# Refining a minibinder against a Spiroplasma AAA family ATPase

The target is an AAA family ATPase from Spiroplasma, possibly just one domain of the protein. The binding site brings together its N-terminal segment, nearby loops and its C-terminal helix.

Target sequence: MDKPLATILRPTTVNDIIGQSHLINDKNGIINRILNQKFLTSLIFYGNPGTGKTTIAQALANDLKCEFGVFNGAIDKKENLEKLIKIAQNTKPYIIIIEEIQRMNRDRQDLLLQYLEHGNFILMACTTENPYFVINPALRSRCLLLELKPISNEEMLLGLKKIITNN

Starting binder, 68 residues: FEFDEDNIVYAEPFKVGGNSFSLVFYKDKDDGVYYLILLLDNNFKYIPERRSIELFKLLVKELKKLEQ

Co-folded model of the target and the binder:
Amino acid sequence: MDKPLATILRPTTVNDIIGQSHLINDKNGIINRILNQKFLTSLIFYGNPGTGKTTIAQALANDLKCEFGVFNGAIDKKENLEKLIKIAQNTKPYIIIIEEIQRMNRDRQDLLLQYLEHGNFILMACTTENPYFVINPALRSRCLLLELKPISNEEMLLGLKKIITNN
Amino acid sequence: FEFDEDNIVYAEPFKVGGNSFSLVFYKDKDDGVYYLILLLDNNFKYIPERRSIELFKLLVKELKKLEQ
Repeated sequence: MDKPLATILRPTTVNDIIGQSHLINDKNGIINRILNQKFLTSLIFYGNPGTGKTTIAQALANDLKCEFGVFNGAIDKKENLEKLIKIAQNTKPYIIIIEEIQRMNRDRQDLLLQYLEHGNFILMACTTENPYFVINPALRSRCLLLELKPISNEEMLLGLKKIITNN
Repeated sequence: FEFDEDNIVYAEPFKVGGNSFSLVFYKDKDDGVYYLILLLDNNFKYIPERRSIELFKLLVKELKKLEQ
């Protein structure tokens, strides 16, 4: 039986990310520095819809050779988060990618903070909102904040050409 | 995101350097959102940008110039 196509469409590497040169290709860009130094740190990706926040998080986790799970703050229940945290306790290092973290209520953000403070997992949170207004300050202070910018038509075309020619 | 071939709106195949590619304009029935997907054989590359038929047409036109 074929796997669900959602598992097939996973981003594979940061090199396949289109745009975001300020994070990826700049020698001072934080994604480039994380990969070169191989250090694991919690991150908040923020930016407009369609800028690839979850995609870059998954690609980065893959390039870091880390297992990861995804939690959607708008849809998933507390027990889904607890399952991911349990996996993280038995699989280190482990990354939890949280989509729409701004949709998680205070109690759930406090739960994340508790486990993050004890080094149980690496957080990669994604939001379309300003993180200073929607994310628990203590949680935010443990993360590097990375702004994703809109992708121009020129960047899109060049990125696609690169992917095509490198295959 | 679950890819369903029945959700494909347009697909344009092309070949570059002996490899087959397709650019796909896709409508997810669950969220009603359009996606641009680049297919390379059995691998998918999700294009994480706001999608429109106009962008799809532009990309097809420019990518077809790579065919040799």

Every structure and outcome here is computed, and none is measured. Each step makes substitutions in the binder and is compared with the best design so far.

## Step 1: Leu58→Phe

Leu58, in the binder's helix, has no steady contact with the target. The predicted effect of phenylalanine is positive, and it is kept. The ring packs on target Leu157, perhaps helped by its longer reach, though the pose also shifts and may account for part of the gain.

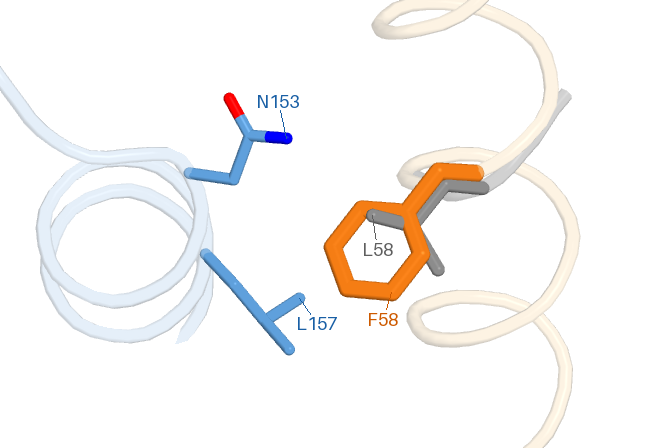
Leu58→Phe near target Asn153 and Leu157, with the old side chain gray, the new one orange and target residues blue. Here and below, any dashes link polar atoms that lie close in one sampled model; only those that persist from model to model count as bonds in the text.

## Step 2: Lys45→Leu

Lys45, on the binder's fourth strand, only grazes target Ile8 and Arg10. Leucine is neutral in the prediction and is not adopted. It brushes the target from Ile8 to Pro11, apparently too lightly for its hydrophobicity to pay off.

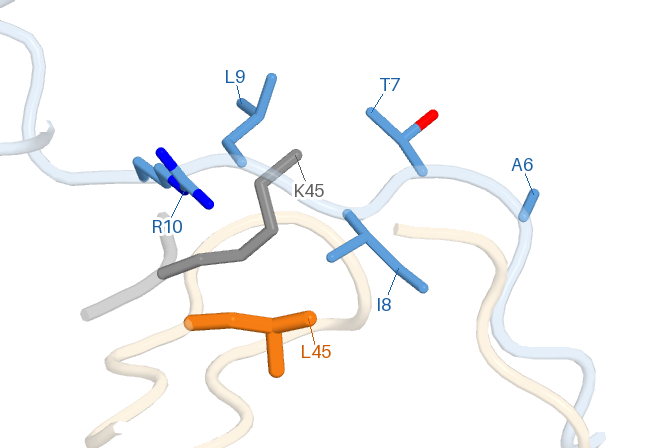
Lys45→Leu beside target residues Ala6 through Arg10.

## Step 3: Phe21→Tyr/Phe44→Ile

Phe21, on the second strand, packs on target Ile164, while Phe44, on the fourth, currently has no stable contact. Together the substitutions have a positive predicted effect, and both carry forward.

In a shifted pose, Tyr21 retains the packing and hydrogen-bonds to the target's Ile164 backbone and Asn167, while binder Asn19 loses its bond to Asn167. Ile44 makes only glancing contacts. The added hydroxyl is a plausible contributor, but it is not tested alone.

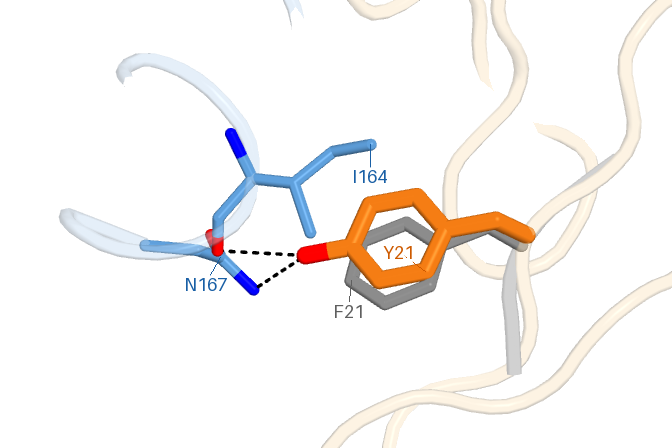
Phe21→Tyr with target Ile164 and Asn167, the old binder overlaid on the new pose.

## Step 4: Ile47→Thr/Glu49→Met

On the fourth strand, Ile47 packs on target Leu9, and Glu49 lies against target Gly50 and Gly52 and hydrogen-bonds to target Thr55. The predicted effect is negative, so the pair is dropped. Thr47 has no steady contact, Met49 moves onto target Met156, and binder Pro48 loses target Met156 and Leu160. The one new contact probably cannot repay these losses.

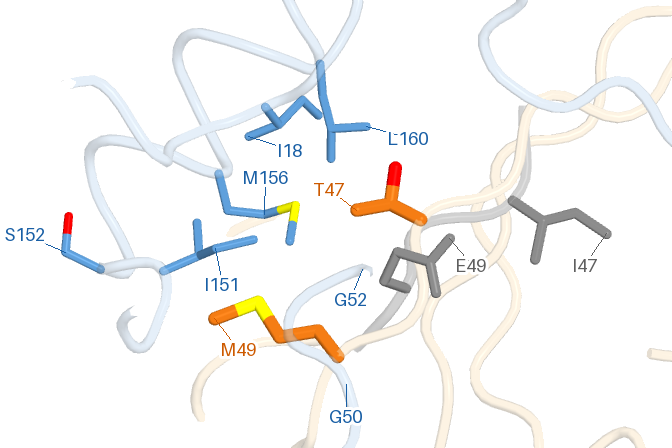
Ile47→Thr/Glu49→Met near target Ile18, Gly50, Gly52, Met156 and Leu160.

## Step 5: Pro48→Phe/Val60→Lys

Pro48, on the same strand, rests on target Met156 and Leu160; Val60, in the helix, makes no lasting contact. This pair's predicted effect is positive, giving a new best design so far.

Phe48 reaches target Ile18 as well as Met156 and Leu160, and binder Tyr46 gains a hydrogen bond to the Ile18 backbone. Lys60 stays off the interface. A large ring bridging hydrophobic side chains is the likelier explanation, although the substitutions arrive together.

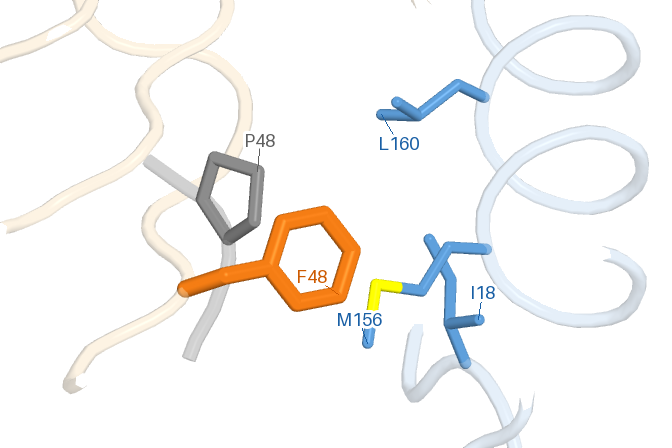
Pro48→Phe among target Ile18, Met156 and Leu160.

## Step 6: Tyr21→Phe/Leu38→Gln

Tyr21 packs on target Ile164 and bonds to its backbone. Leu38, on the third strand, packs on target Leu160 and Ile164. The predicted effect is strongly negative, and neither is kept. Phe21 touches target Ile163 and Ile164 but cannot form the hydrogen bond, and Gln38 retains only Leu160. Either the missing hydroxyl or a polar amide on a hydrophobic surface could be responsible.

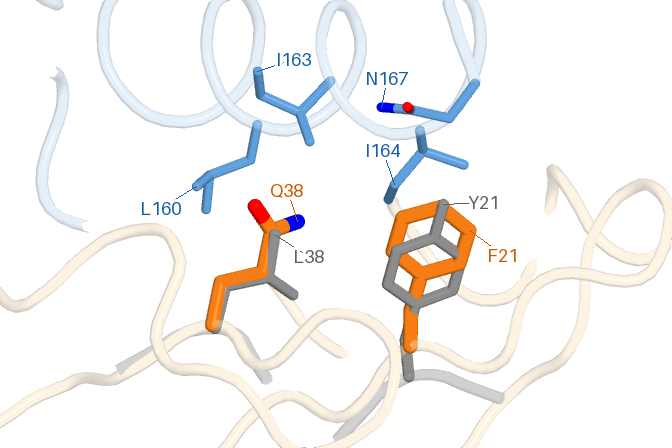
Tyr21→Phe/Leu38→Gln facing target Leu160, Ile163, Ile164 and Asn167.

## Step 7: Lys45→Arg/Arg51→Lys

Lys45 now shares a backbone hydrogen bond with target Leu9. Arg51, in a binder loop, bonds to the target's Gly50 backbone and packs on its Met156. The swap leaves the prediction essentially unchanged and is set aside. Arg45 forms a salt bridge with target Asp16 and packs on target Ile163, while Lys51 keeps only Met156. Gains and losses may cancel.

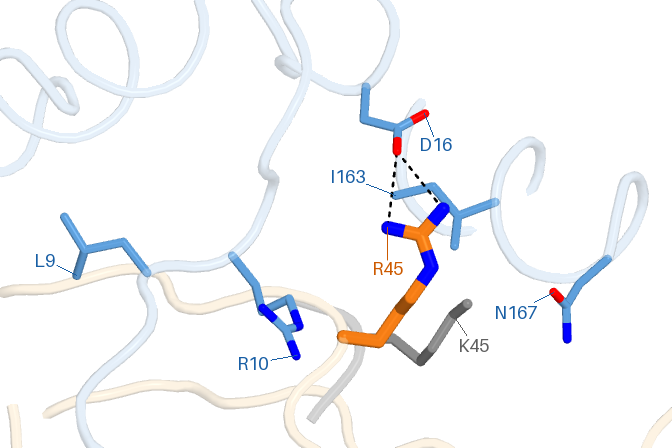
Lys45→Arg near target Leu9, Arg10, Asp16 and Ile163.

## Step 8: Arg51→Trp/Leu66→Glu

Arg51 contacts target Gly50 and Met156, and Leu66, near the end of the binder's helix, packs on target Lys161 and Ile164. A large negative predicted effect rules the pair out.

The pose shifts, and Trp51 finds no steady partner. Glu66 forms a salt bridge with Lys161 but leaves Ile164, while binder Leu38 loses target Leu160 and Ile164. The charge pair seems a poor exchange for so much lost contact.

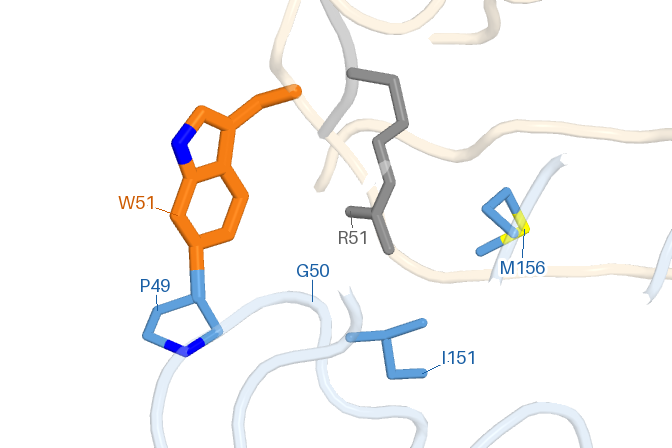
Arg51→Trp near target Pro49, Gly50, Ile151 and Met156.

## Step 9: Phe48→Val

Phe48 spans target Ile18, Met156 and Leu160. With valine the predicted effect is negative, so phenylalanine stays. Val48 touches only target Gly50, the pose shifts, and binder Tyr46 loses its bond to the Ile18 backbone. Valine is hydrophobic but probably too short to bridge this patch, which supports a role for the ring in step 5.

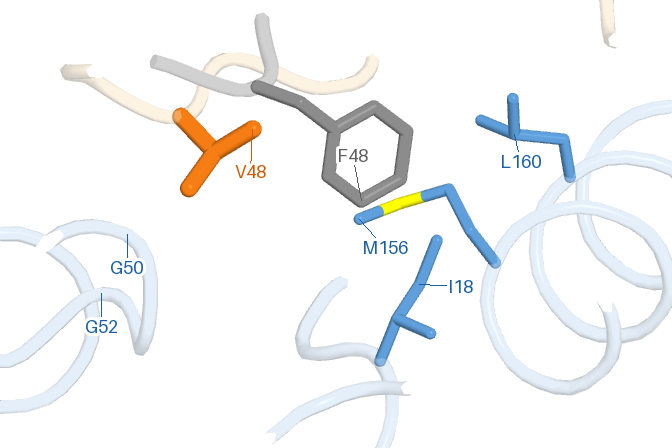
Phe48→Val with target Ile18, Gly50, Gly52, Met156 and Leu160.

## Step 10: Asn42→Asp

Asn42 sits in a binder loop with no regular target partner. Aspartate has a neutral predicted effect and is not retained. It merely skims target Pro4, so the new charge likely has little to interact with.

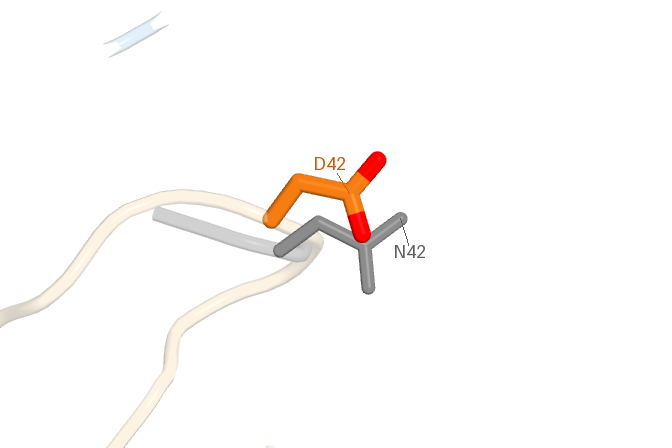
Asn42→Asp, with no target residue close enough to be drawn.

## Step 11: Phe1→Trp/Leu66→Arg

Phe1, at the binder's N-terminus, lightly touches target Arg10, and Leu66 packs on target Lys161 and Ile164. The predicted effect is sharply negative; both are discarded.

Trp1 has no steady contact, Arg66 only grazes the like-charged Lys161, and binder Leu38 and Leu63 lose Ile164. Both charges tried at position 66 coincide with lost Ile164 packing, suggesting a need for a hydrophobic residue, though neither is tested alone.

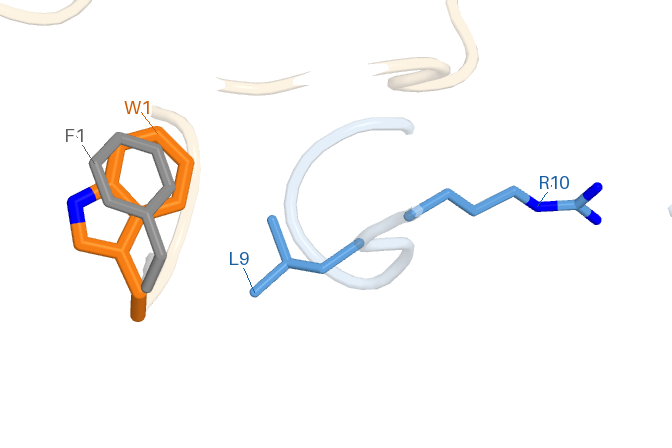
Phe1→Trp beside target Leu9 and Arg10.

## Step 12: Leu59→Glu

Leu59, in the binder's helix, packs on target Leu157 and Leu160. Glutamate's predicted effect is strongly negative, and leucine remains. The variant yields no reliable pose from which to read contacts. Burying a carboxylate against two leucines would cost it its water without supplying a partner, which is the likely problem.

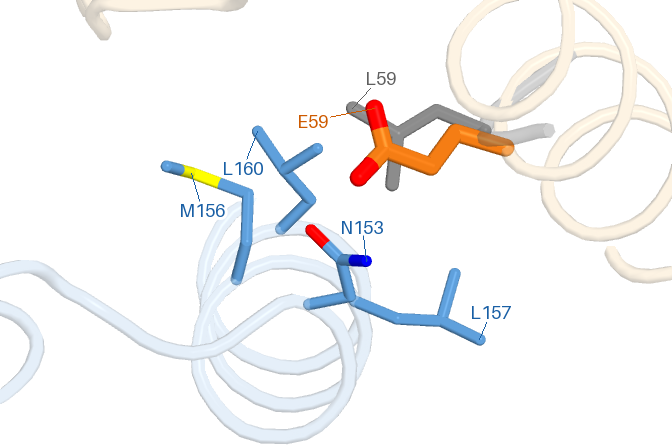
Leu59→Glu near target Asn153, Met156, Leu157 and Leu160.

## Step 13: Glu2→Tyr/Phe48→Gln

Glu2, in the N-terminal loop, has no steady contact, while Phe48 covers target Ile18, Met156 and Leu160. The predicted effect comes out negative, and the pair is left behind. Tyr2 packs on target Ala6. Gln48 leaves the hydrophobic patch, bonding to the target's Gly50 backbone and resting on Gly52, and binder Tyr46 again loses its Ile18 bond. As with valine, losing the ring probably outweighs the new contacts.

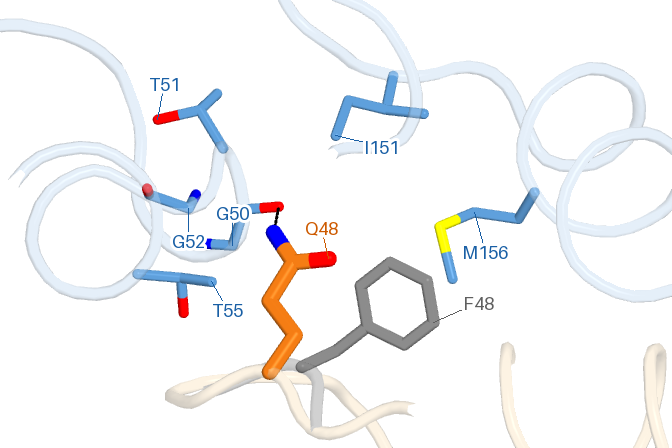
Phe48→Gln near target Gly50, Gly52 and Met156, the old binder overlaid on the new pose.

## Step 14: Arg50→Tyr/Leu55→Gln

The binder's loop residue Arg50 packs on target Pro49, and its helix residue Leu55 on target Asn153 and Met156. The predicted effect is positive, and this becomes the best design so far.

Tyr50 covers both Pro49 and Gly50 of the target. Gln55 keeps Met156 and hydrogen-bonds to Asn153. A flat ring suits a proline-glycine loop, and one amide can pair with another, so either substitution may contribute.

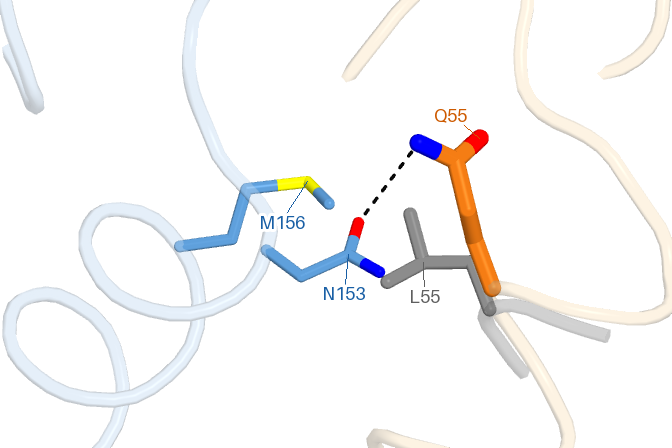
Leu55→Gln with target Asn153 and Met156.

## Step 15: Glu2→Arg/Phe58→Leu

Glu2 just brushes target Thr7, and Phe58 packs on target Asn153 and Leu157. The predicted effect is neutral, so neither is adopted. Arg2 grazes target Ile8, and Leu58 keeps only Asn153. The contacts do not explain why reversing step 1 costs so little; the ring may matter less in this later design.

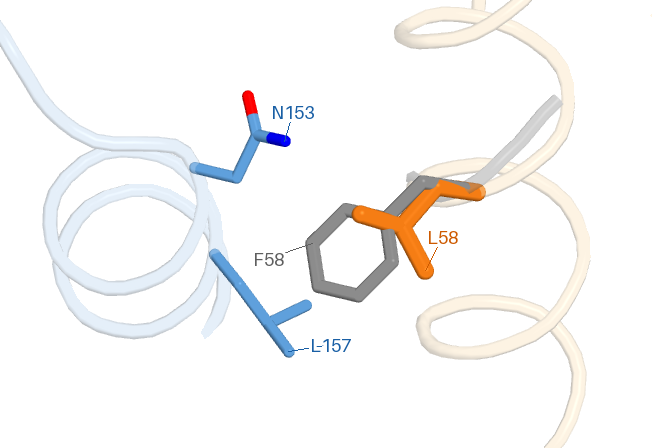
Phe58→Leu beside target Asn153 and Leu157.

## Step 16: Tyr50→Asn/Gln55→Met

Tyr50 lies on target Pro49 and Gly50, and Gln55 bonds to target Asn153 and packs on Met156. Here the predicted effect is negative by a wide margin, and both are rejected.

Asn50 touches only Pro49, and Met55 packs on Asn153 and Met156 without the hydrogen bond. Binder Leu38 and Tyr46 also lose contacts. This fits the reading of step 14 but still does not separate the two positions.

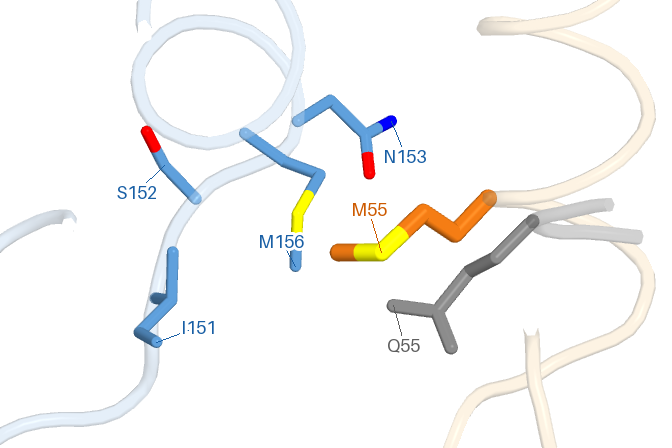
Gln55→Met near target Ile151, Ser152, Asn153 and Met156.

## Step 17: Phe3→Trp/Glu49→Leu

Phe3, in the N-terminal loop, packs on target Ala6, and Glu49 now has only slight contact with target Gly50. The prediction shows no real change, and the pair is not kept. Trp3 grazes target Leu5, and Leu49 remains marginal. Binder Ile44 and Ile47 gain hydrogen bonds to target Arg10, apparently with no net benefit.

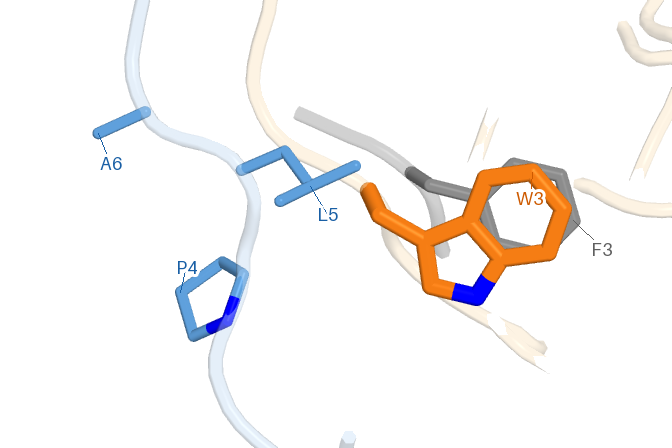
Phe3→Trp near target Pro4, Leu5 and Ala6.

## Step 18: Glu62→Leu

Glu62, in the binder's helix, packs on target Leu157. Leucine has a large negative predicted effect, so glutamate stays. No trustworthy pose emerges, and the earlier contact does not explain why, since leucine should suit a leucine neighbor. Glutamate may help keep this edge of the helix facing water.

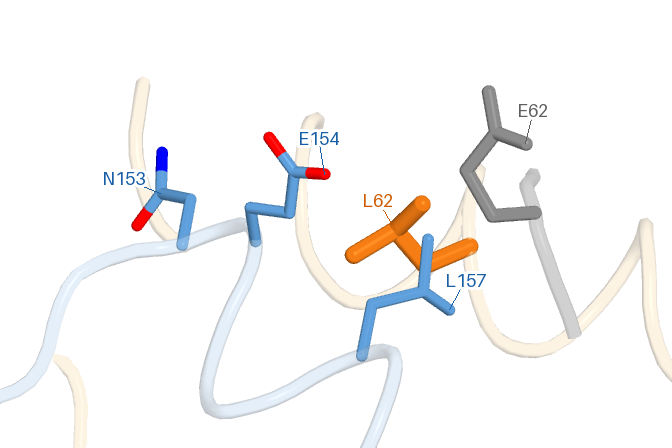
Glu62→Leu near target Asn153, Glu154 and Leu157, the variant overlaid on the earlier pose.

## The final design

The best design overall comes from step 14 and carries Phe21→Tyr/Phe44→Ile/Pro48→Phe/Arg50→Tyr/Leu55→Gln/Leu58→Phe/Val60→Lys. Its predicted binding is far better than that of the starting design, and its interface is modelled with confidence.

Final sequence: FEFDEDNIVYAEPFKVGGNSYSLVFYKDKDDGVYYLILLLDNNIKYIFEYRSIEQFKFLKKELKKLEQ

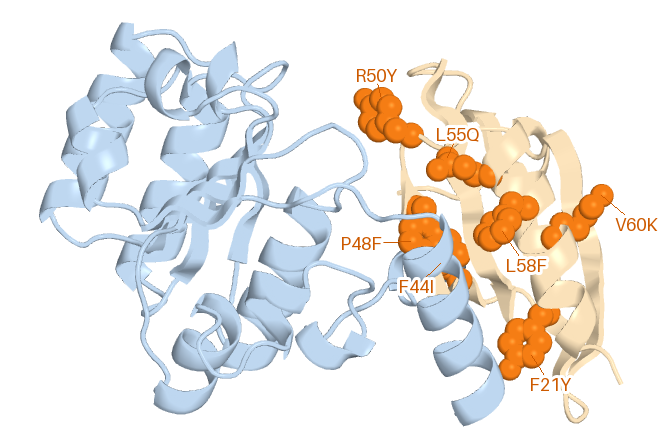
The final complex, with the target pale blue, the binder pale orange and side chains that differ from the start as orange spheres.

## What this target wants

The predictions favor hydrophobic coverage of target Met156, Leu157, Leu160 and Ile164. Binder Leu38, Leu59, Leu63 and Leu66 supply much of it, with Phe14 and Val16 also on Ile164. Position 48 favors a large hydrophobic ring that reaches target Ile18, alongside binder Tyr46, which packs there and bonds to the backbone.

Around that core, the favored designs pair packing with hydrogen bonds: binder Tyr21 at target Ile164 and Asn167, Gln55 at target Asn153, and Arg51 at target Gly50, with binder Tyr50 covering the neighboring loop. The evidence for these comes from paired substitutions. Binder positions 42 and 45 tolerate the changes tried, and the benefit of Phe58 seems to depend on context.

The predictions argue against charge at binder position 59, a small side chain at 48, and leucine in place of Glu62. With less certainty, they also disfavor polar or charged residues at 38, 48 and 66, even where these offer a new hydrogen bond or salt bridge.